# Substitutions in an antibody Fv against a bacterial antitoxin

Target antitoxin: MQVDAINIDPEILSGTPVFKGTRVAVKTLFDYIGTGESLKDFLQDFPSVQEKQALDVLQFAGRVVVSEKILLDENSAR

Starting Fv, with heavy (HC) and light (LC) chains each numbered sequentially: VH: QVQLVQSGAEVKKPGASVKVSCKASGYTFRLAYMHWVRQAPGQGLEWMGYILLKKDEIKYNEKFKGKATMTSDTSASTAYMELSSLRSDDTAVYYCARQVQPGLAFDYWGQGTTVTVSS VL: DIVMTQSPSTLSASVGDRVTITCKASQSISDDLAWYQQKPGKAPKLLISDADSLESGVPSRFSGSGSGTEFTLTISSLQPDDFATYFCQQFESSSATFGQGTKLEIK

All structures and outcomes here are computed predictions, untested by experiment.

## HC Gln101→His + HC Gly103→Ile

In CDR-H3, Gln101 hydrogen-bonds to target Thr28 and the backbone of Arg23 and Ala25, and rests against Val24, Ala25 and Phe46. The HC Gly103 backbone bonds to target Arg23.

If these substitutions are made, binding is probably compromised, so the starting design remains the incumbent. No reliable bound arrangement emerges. Disrupted hydrogen bonding is a plausible cause, but neither substitution can be singled out.

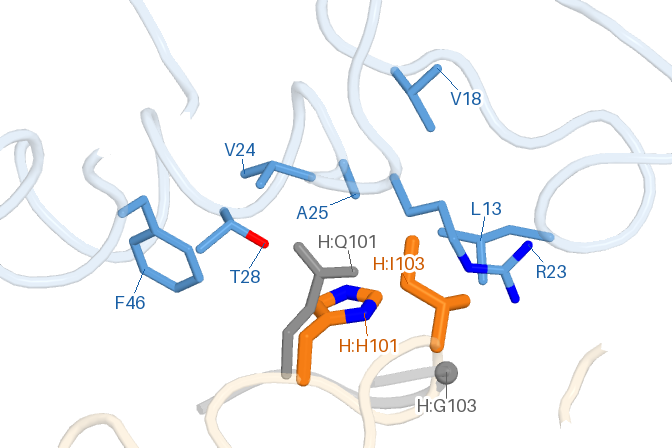
HC Gln101→His + HC Gly103→Ile overlaid on the incumbent's pose near target Arg23, Ala25 and Thr28, with old side chains gray, new ones orange and target residues blue. Here and below, any dashes link polar atoms that lie close in one sampled model; the text counts only contacts that most of the models share.

## HC Tyr27→Phe + HC Val100→Leu

Tyr27 in CDR-H1 grazes target Asp45, while Val100 in CDR-H3 lies against target Phe46.

Once both are replaced, the Fv is predicted to bind far more tightly and becomes the incumbent. HC Phe27 still only grazes Asp45, HC Leu100 reaches both Asp45 and Phe46, and HC Gln101 loses its Phe46 contact. Leucine may fill this patch better, though the two effects are not separated.

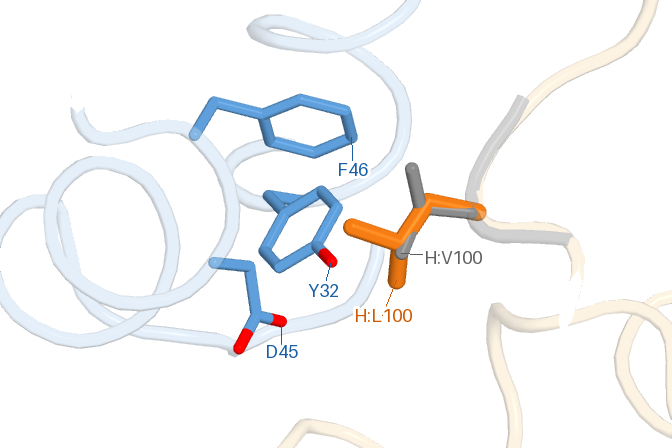
HC Val100→Leu beside target Tyr32, Asp45 and Phe46.

## LC Asp32→Leu

Asp32 in CDR-L1 forms a salt bridge with target Arg23.

With leucine here, predicted binding stays about flat, and aspartate is kept. Leucine only brushes target Leu13 and Arg23, and HC Gly103 loses its backbone bond to Arg23. The remaining salt bridges, from LC Asp31 and Asp50, may cushion the loss.

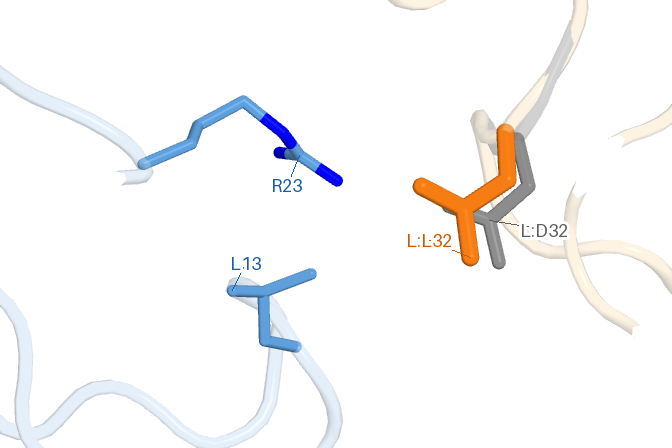
LC Asp32→Leu beside target Leu13 and Arg23.

## HC Lys54→Phe

Lys54 in CDR-H2 makes a salt bridge with target Asp31 but also lies near the positive target Lys27.

Modelling suggests that phenylalanine enhances recognition, and it is carried forward. The ring settles against target Asp31, which HC Leu31 now contacts too. Added packing and relief of charge repulsion probably outweigh the lost salt bridge.

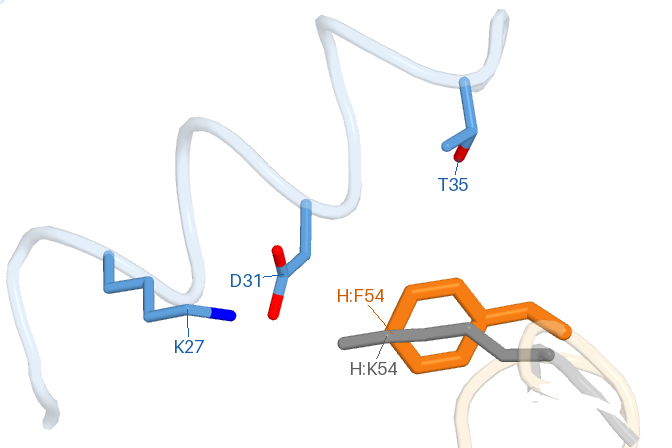
HC Lys54→Phe beside target Lys27, Asp31 and Thr35.

## HC Phe54→Tyr

This substitution adds a hydroxyl to the ring resting on target Asp31.

Computed binding stays roughly where it was, and the incumbent keeps phenylalanine. Tyrosine hydrogen-bonds to target Asp31 and lies against it and Thr35, while HC Arg30 and Gln101 gain packing with target Thr35 and Phe46, respectively. These extra contacts bring no evident benefit, suggesting that an uncharged ring is enough.

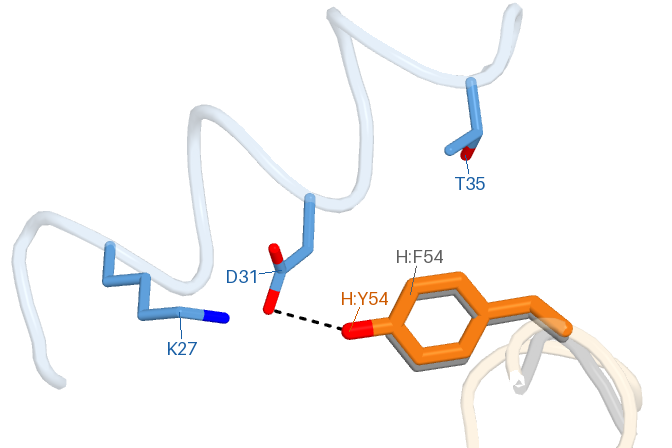
HC Phe54→Tyr beside target Lys27, Asp31 and Thr35.

## HC Arg30→His + HC Gly103→Thr

Arg30 in CDR-H1 hydrogen-bonds to the side chain and backbone of target Thr35 and forms a salt bridge with Glu37. HC Gly103 supplies a backbone bond to target Arg23.

Predicted engagement wanes sharply, and the incumbent stands. The variant cannot be placed on the target with confidence. Histidine lacks arginine's reach and dependable charge, and threonine may constrain CDR-H3, so either could be responsible.

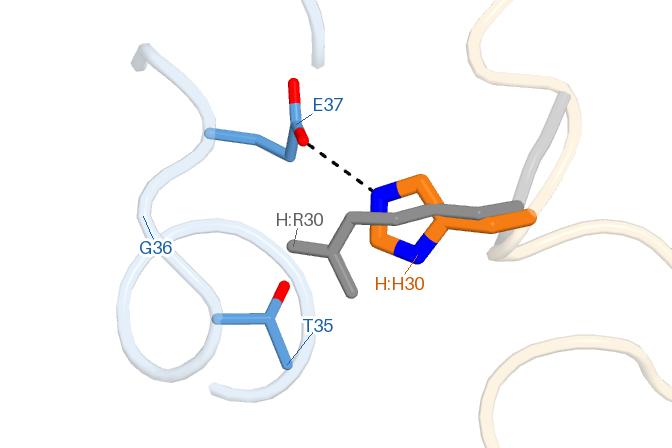
HC Arg30→His beside target Thr35, Gly36 and Glu37.

## HC Gln101→Ser + HC Gly103→Lys

Between them, these CDR-H3 residues hydrogen-bond to target Arg23, Ala25 and Thr28.

If serine and lysine take their places, binding is expected to be severely compromised, so neither is kept. HC Lys103 preserves the backbone bond and adds contact with target Leu13, but HC Ser101 only skims target Thr28 and Phe46. The missing glutamine network is the likelier cause, although lysine's charge near Arg23 could contribute.

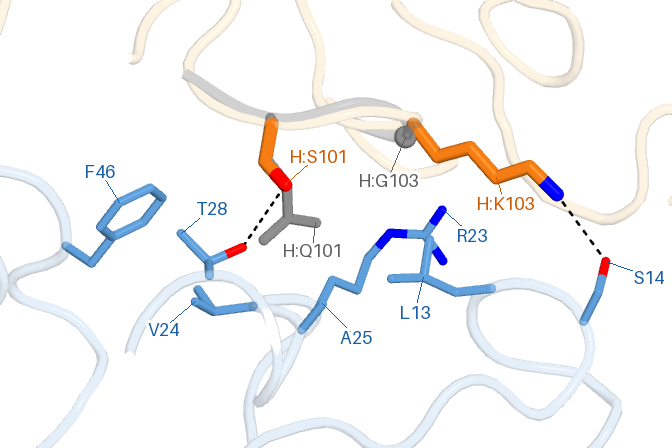
HC Gln101→Ser + HC Gly103→Lys beside target Leu13, Arg23, Thr28 and Phe46.

## HC Leu31→Phe + HC Leu100→Ala

Leu31 in CDR-H1 nestles against target Asp31, Tyr32 and Glu37. HC Leu100 covers target Asp45 and Phe46.

Once this pair is introduced, the Fv becomes a much weaker predicted binder, and both leucines stay. HC Phe31 keeps the same partners, whereas HC Ala100 retains only Phe46, which HC Gln101 also touches again. Alanine may leave a gap, but a poor fit of the new ring cannot be excluded.

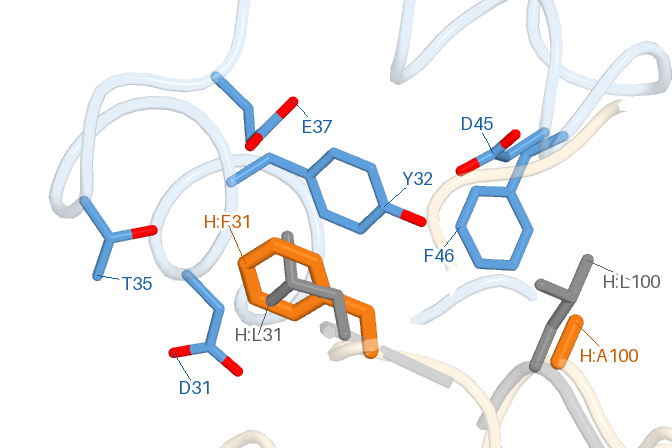
HC Leu31→Phe + HC Leu100→Ala beside target Asp31, Tyr32, Glu37, Asp45 and Phe46.

## HC Leu31→Val

Here the leucine spanning target Asp31, Tyr32 and Glu37 changes alone.

With valine, modelled binding goes down, and the incumbent holds. Valine reaches only Tyr32, and HC Arg30 loses a hydrogen bond to target Thr35 and its packing against Glu37. The shorter, β-branched side chain seems to underfill the site. New contacts from HC Phe54 to target Thr35 and HC Gln101 to target Phe46 apparently do not compensate.

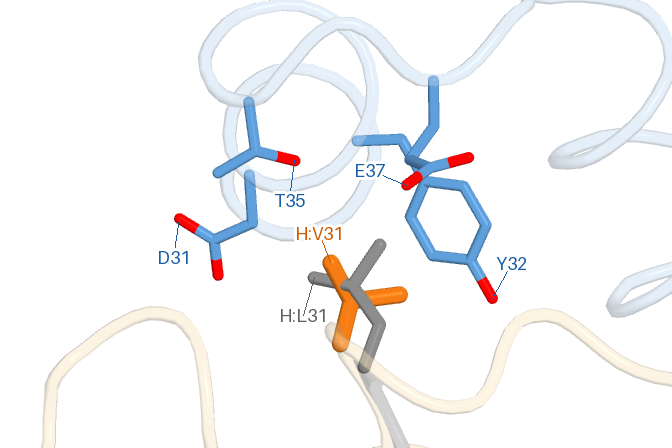
HC Leu31→Val beside target Asp31, Tyr32, Thr35 and Glu37.

## LC Asp31→Gly + LC Phe91→Tyr

Asp31 in CDR-L1 forms a salt bridge with target Arg23. Phe91 in CDR-L3 has no consistent target contact.

The prediction is that the pair enhances recognition, and both substitutions join the incumbent. Neither new residue makes lasting contact with the target, and a salt bridge disappears, so the contacts do not explain the gain.

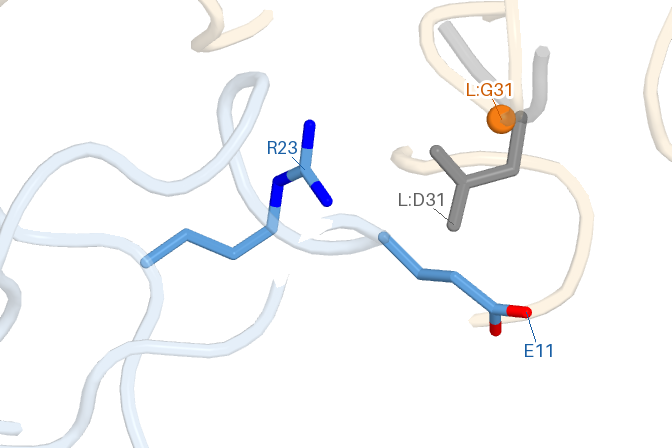
LC Asp31→Gly with target Glu11 and Arg23.

## HC Phe27→Tyr + HC Leu31→Ile

HC Phe27 lightly touches target Asp45, and HC Leu31 sits against target Asp31, Tyr32 and Glu37.

With this pair, predicted binding gets worse, and the variant is set aside. The restored tyrosine makes the same faint contact, while isoleucine loses target Asp31. As with valine, β-branching may fit poorly, though HC Tyr27 could share the cost.

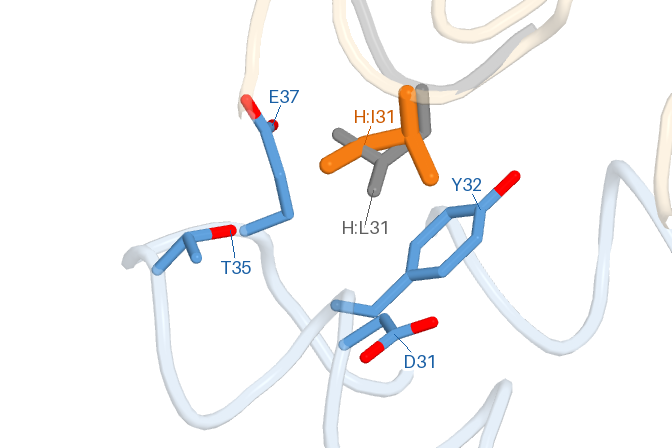
HC Leu31→Ile beside target Asp31, Tyr32, Thr35 and Glu37.

## HC Leu31→Asp + HC Gln101→Leu

HC Leu31 contacts target Tyr32 and the acidic Asp31 and Glu37. HC Gln101 bonds to target Arg23, Ala25 and Thr28.

Modelled engagement falls steeply, leaving the incumbent in place. No trustworthy bound structure is obtained. Aspartate would probably be repelled by the neighbouring acids, and leucine cannot make glutamine's side-chain hydrogen bonds, so both may contribute.

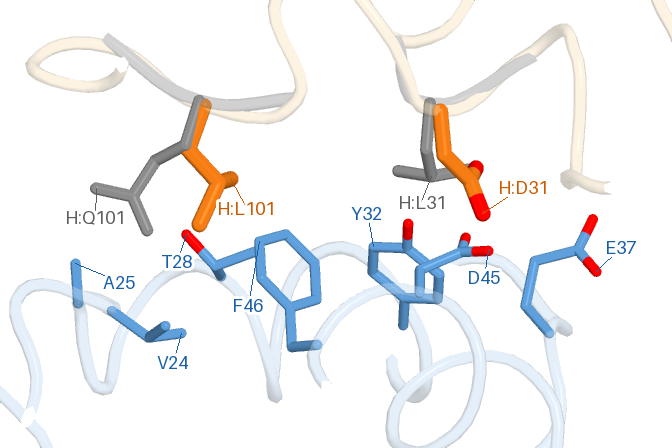
HC Leu31→Asp + HC Gln101→Leu overlaid on the incumbent's pose near target Ala25, Thr28, Tyr32 and Glu37.

## HC Thr28→Ser

Thr28 in CDR-H1 leans on target Tyr32 and Glu37 and hydrogen-bonds to Asp45 through both backbone and side chain.

If serine replaces it, binding is probably little affected, and threonine is retained. Serine keeps the packing and backbone bond but redirects its hydroxyl to target Glu37, against which HC Arg30 no longer packs. One hydrogen bond appears to stand in for the other.

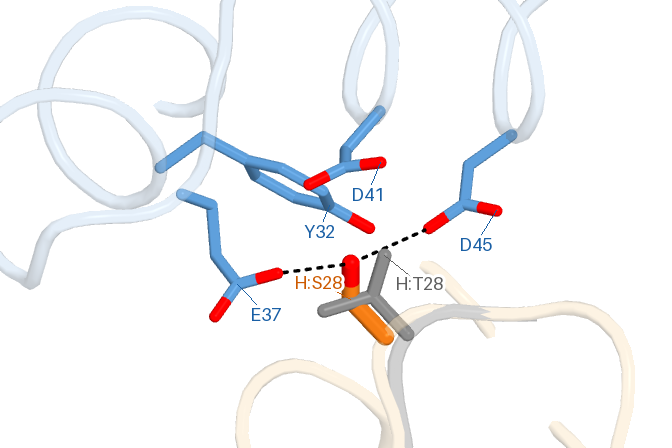
HC Thr28→Ser beside target Tyr32, Glu37, Asp41 and Asp45.

## HC Leu31→His

A polar ring replaces the leucine lying across target Asp31, Tyr32 and Glu37.

Once it is introduced, predicted binding is neither appreciably tighter nor weaker, and leucine stays. Histidine keeps those partners and adds packing and a hydrogen bond with target Thr35, while HC Arg30 loses its packing against Glu37. Spanning the site may matter more than being hydrophobic.

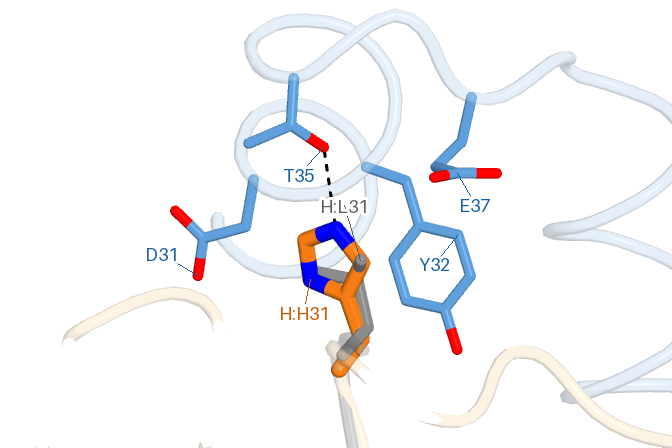
HC Leu31→His beside target Asp31, Tyr32, Thr35 and Glu37.

## HC Leu100→Phe

Leu100 in CDR-H3 rests on target Asp45 and Phe46.

With phenylalanine here, computed binding goes down sharply, and the substitution is dropped. The ring touches the same residues, so the contacts alone do not account for the loss. Its bulk or flat shape may suit the patch poorly.

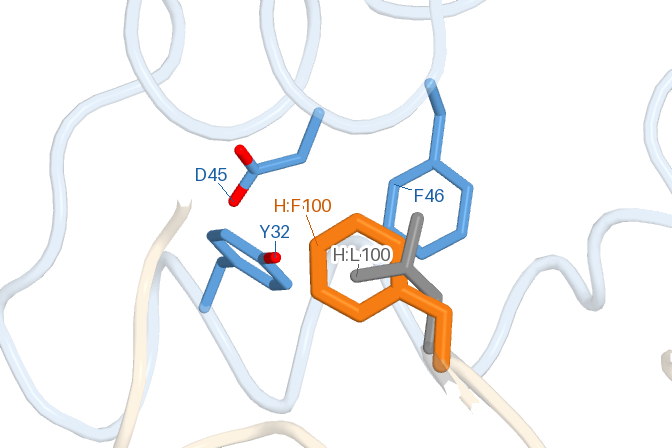
HC Leu100→Phe beside target Tyr32, Asp45 and Phe46.

## HC Tyr27→Phe + HC Lys54→Phe + HC Val100→Leu + LC Asp31→Gly + LC Phe91→Tyr

These substitutions together give the best design, which has a confidently modelled interface and is predicted to bind far better than the start.

Final Fv: VH: QVQLVQSGAEVKKPGASVKVSCKASGFTFRLAYMHWVRQAPGQGLEWMGYILLFKDEIKYNEKFKGKATMTSDTSASTAYMELSSLRSDDTAVYYCARQLQPGLAFDYWGQGTTVTVSS VL: DIVMTQSPSTLSASVGDRVTITCKASQSISGDLAWYQQKPGKAPKLLISDADSLESGVPSRFSGSGSGTEFTLTISSLQPDDFATYFCQQYESSSATFGQGTKLEIK

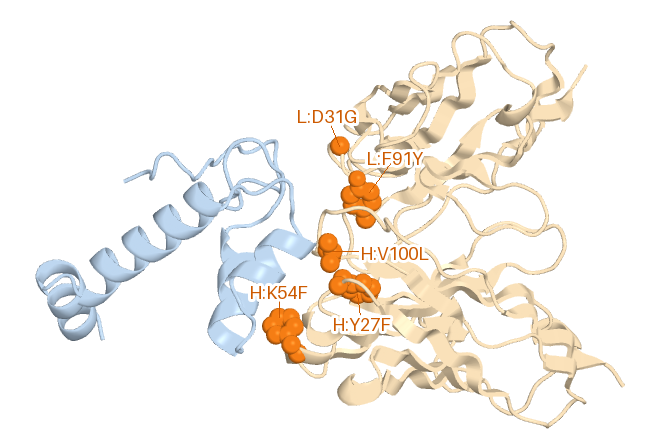
The final complex, with the target pale blue, the Fv pale orange and side chains that differ from the start as orange spheres.

The predictions favor an interface carried mainly by CDR-H1 and CDR-H3. HC Arg30 supplies a long, positive side chain for target Thr35 and Glu37, HC Gln101 an amide for target Thr28 and the nearby loop backbone, and HC Gly103 a backbone bond to target Arg23. Every variant replacing any of them fares worse, although none is changed alone.

Around these, the predictions favor a small hydroxyl side chain at HC 28, leucine or histidine at HC 31, an uncharged aromatic at HC 54 and leucine at HC 100. Target Arg23 is held by HC Leu104 and by LC Asp32 and Asp50, but does not appear to need both CDR-L1 acids.

The choices to avoid are valine at HC 31, lysine at HC 54 and phenylalanine at HC 100. Paired substitutions also argue, less firmly, against isoleucine or aspartate at HC 31 and side chains smaller than leucine at HC 100.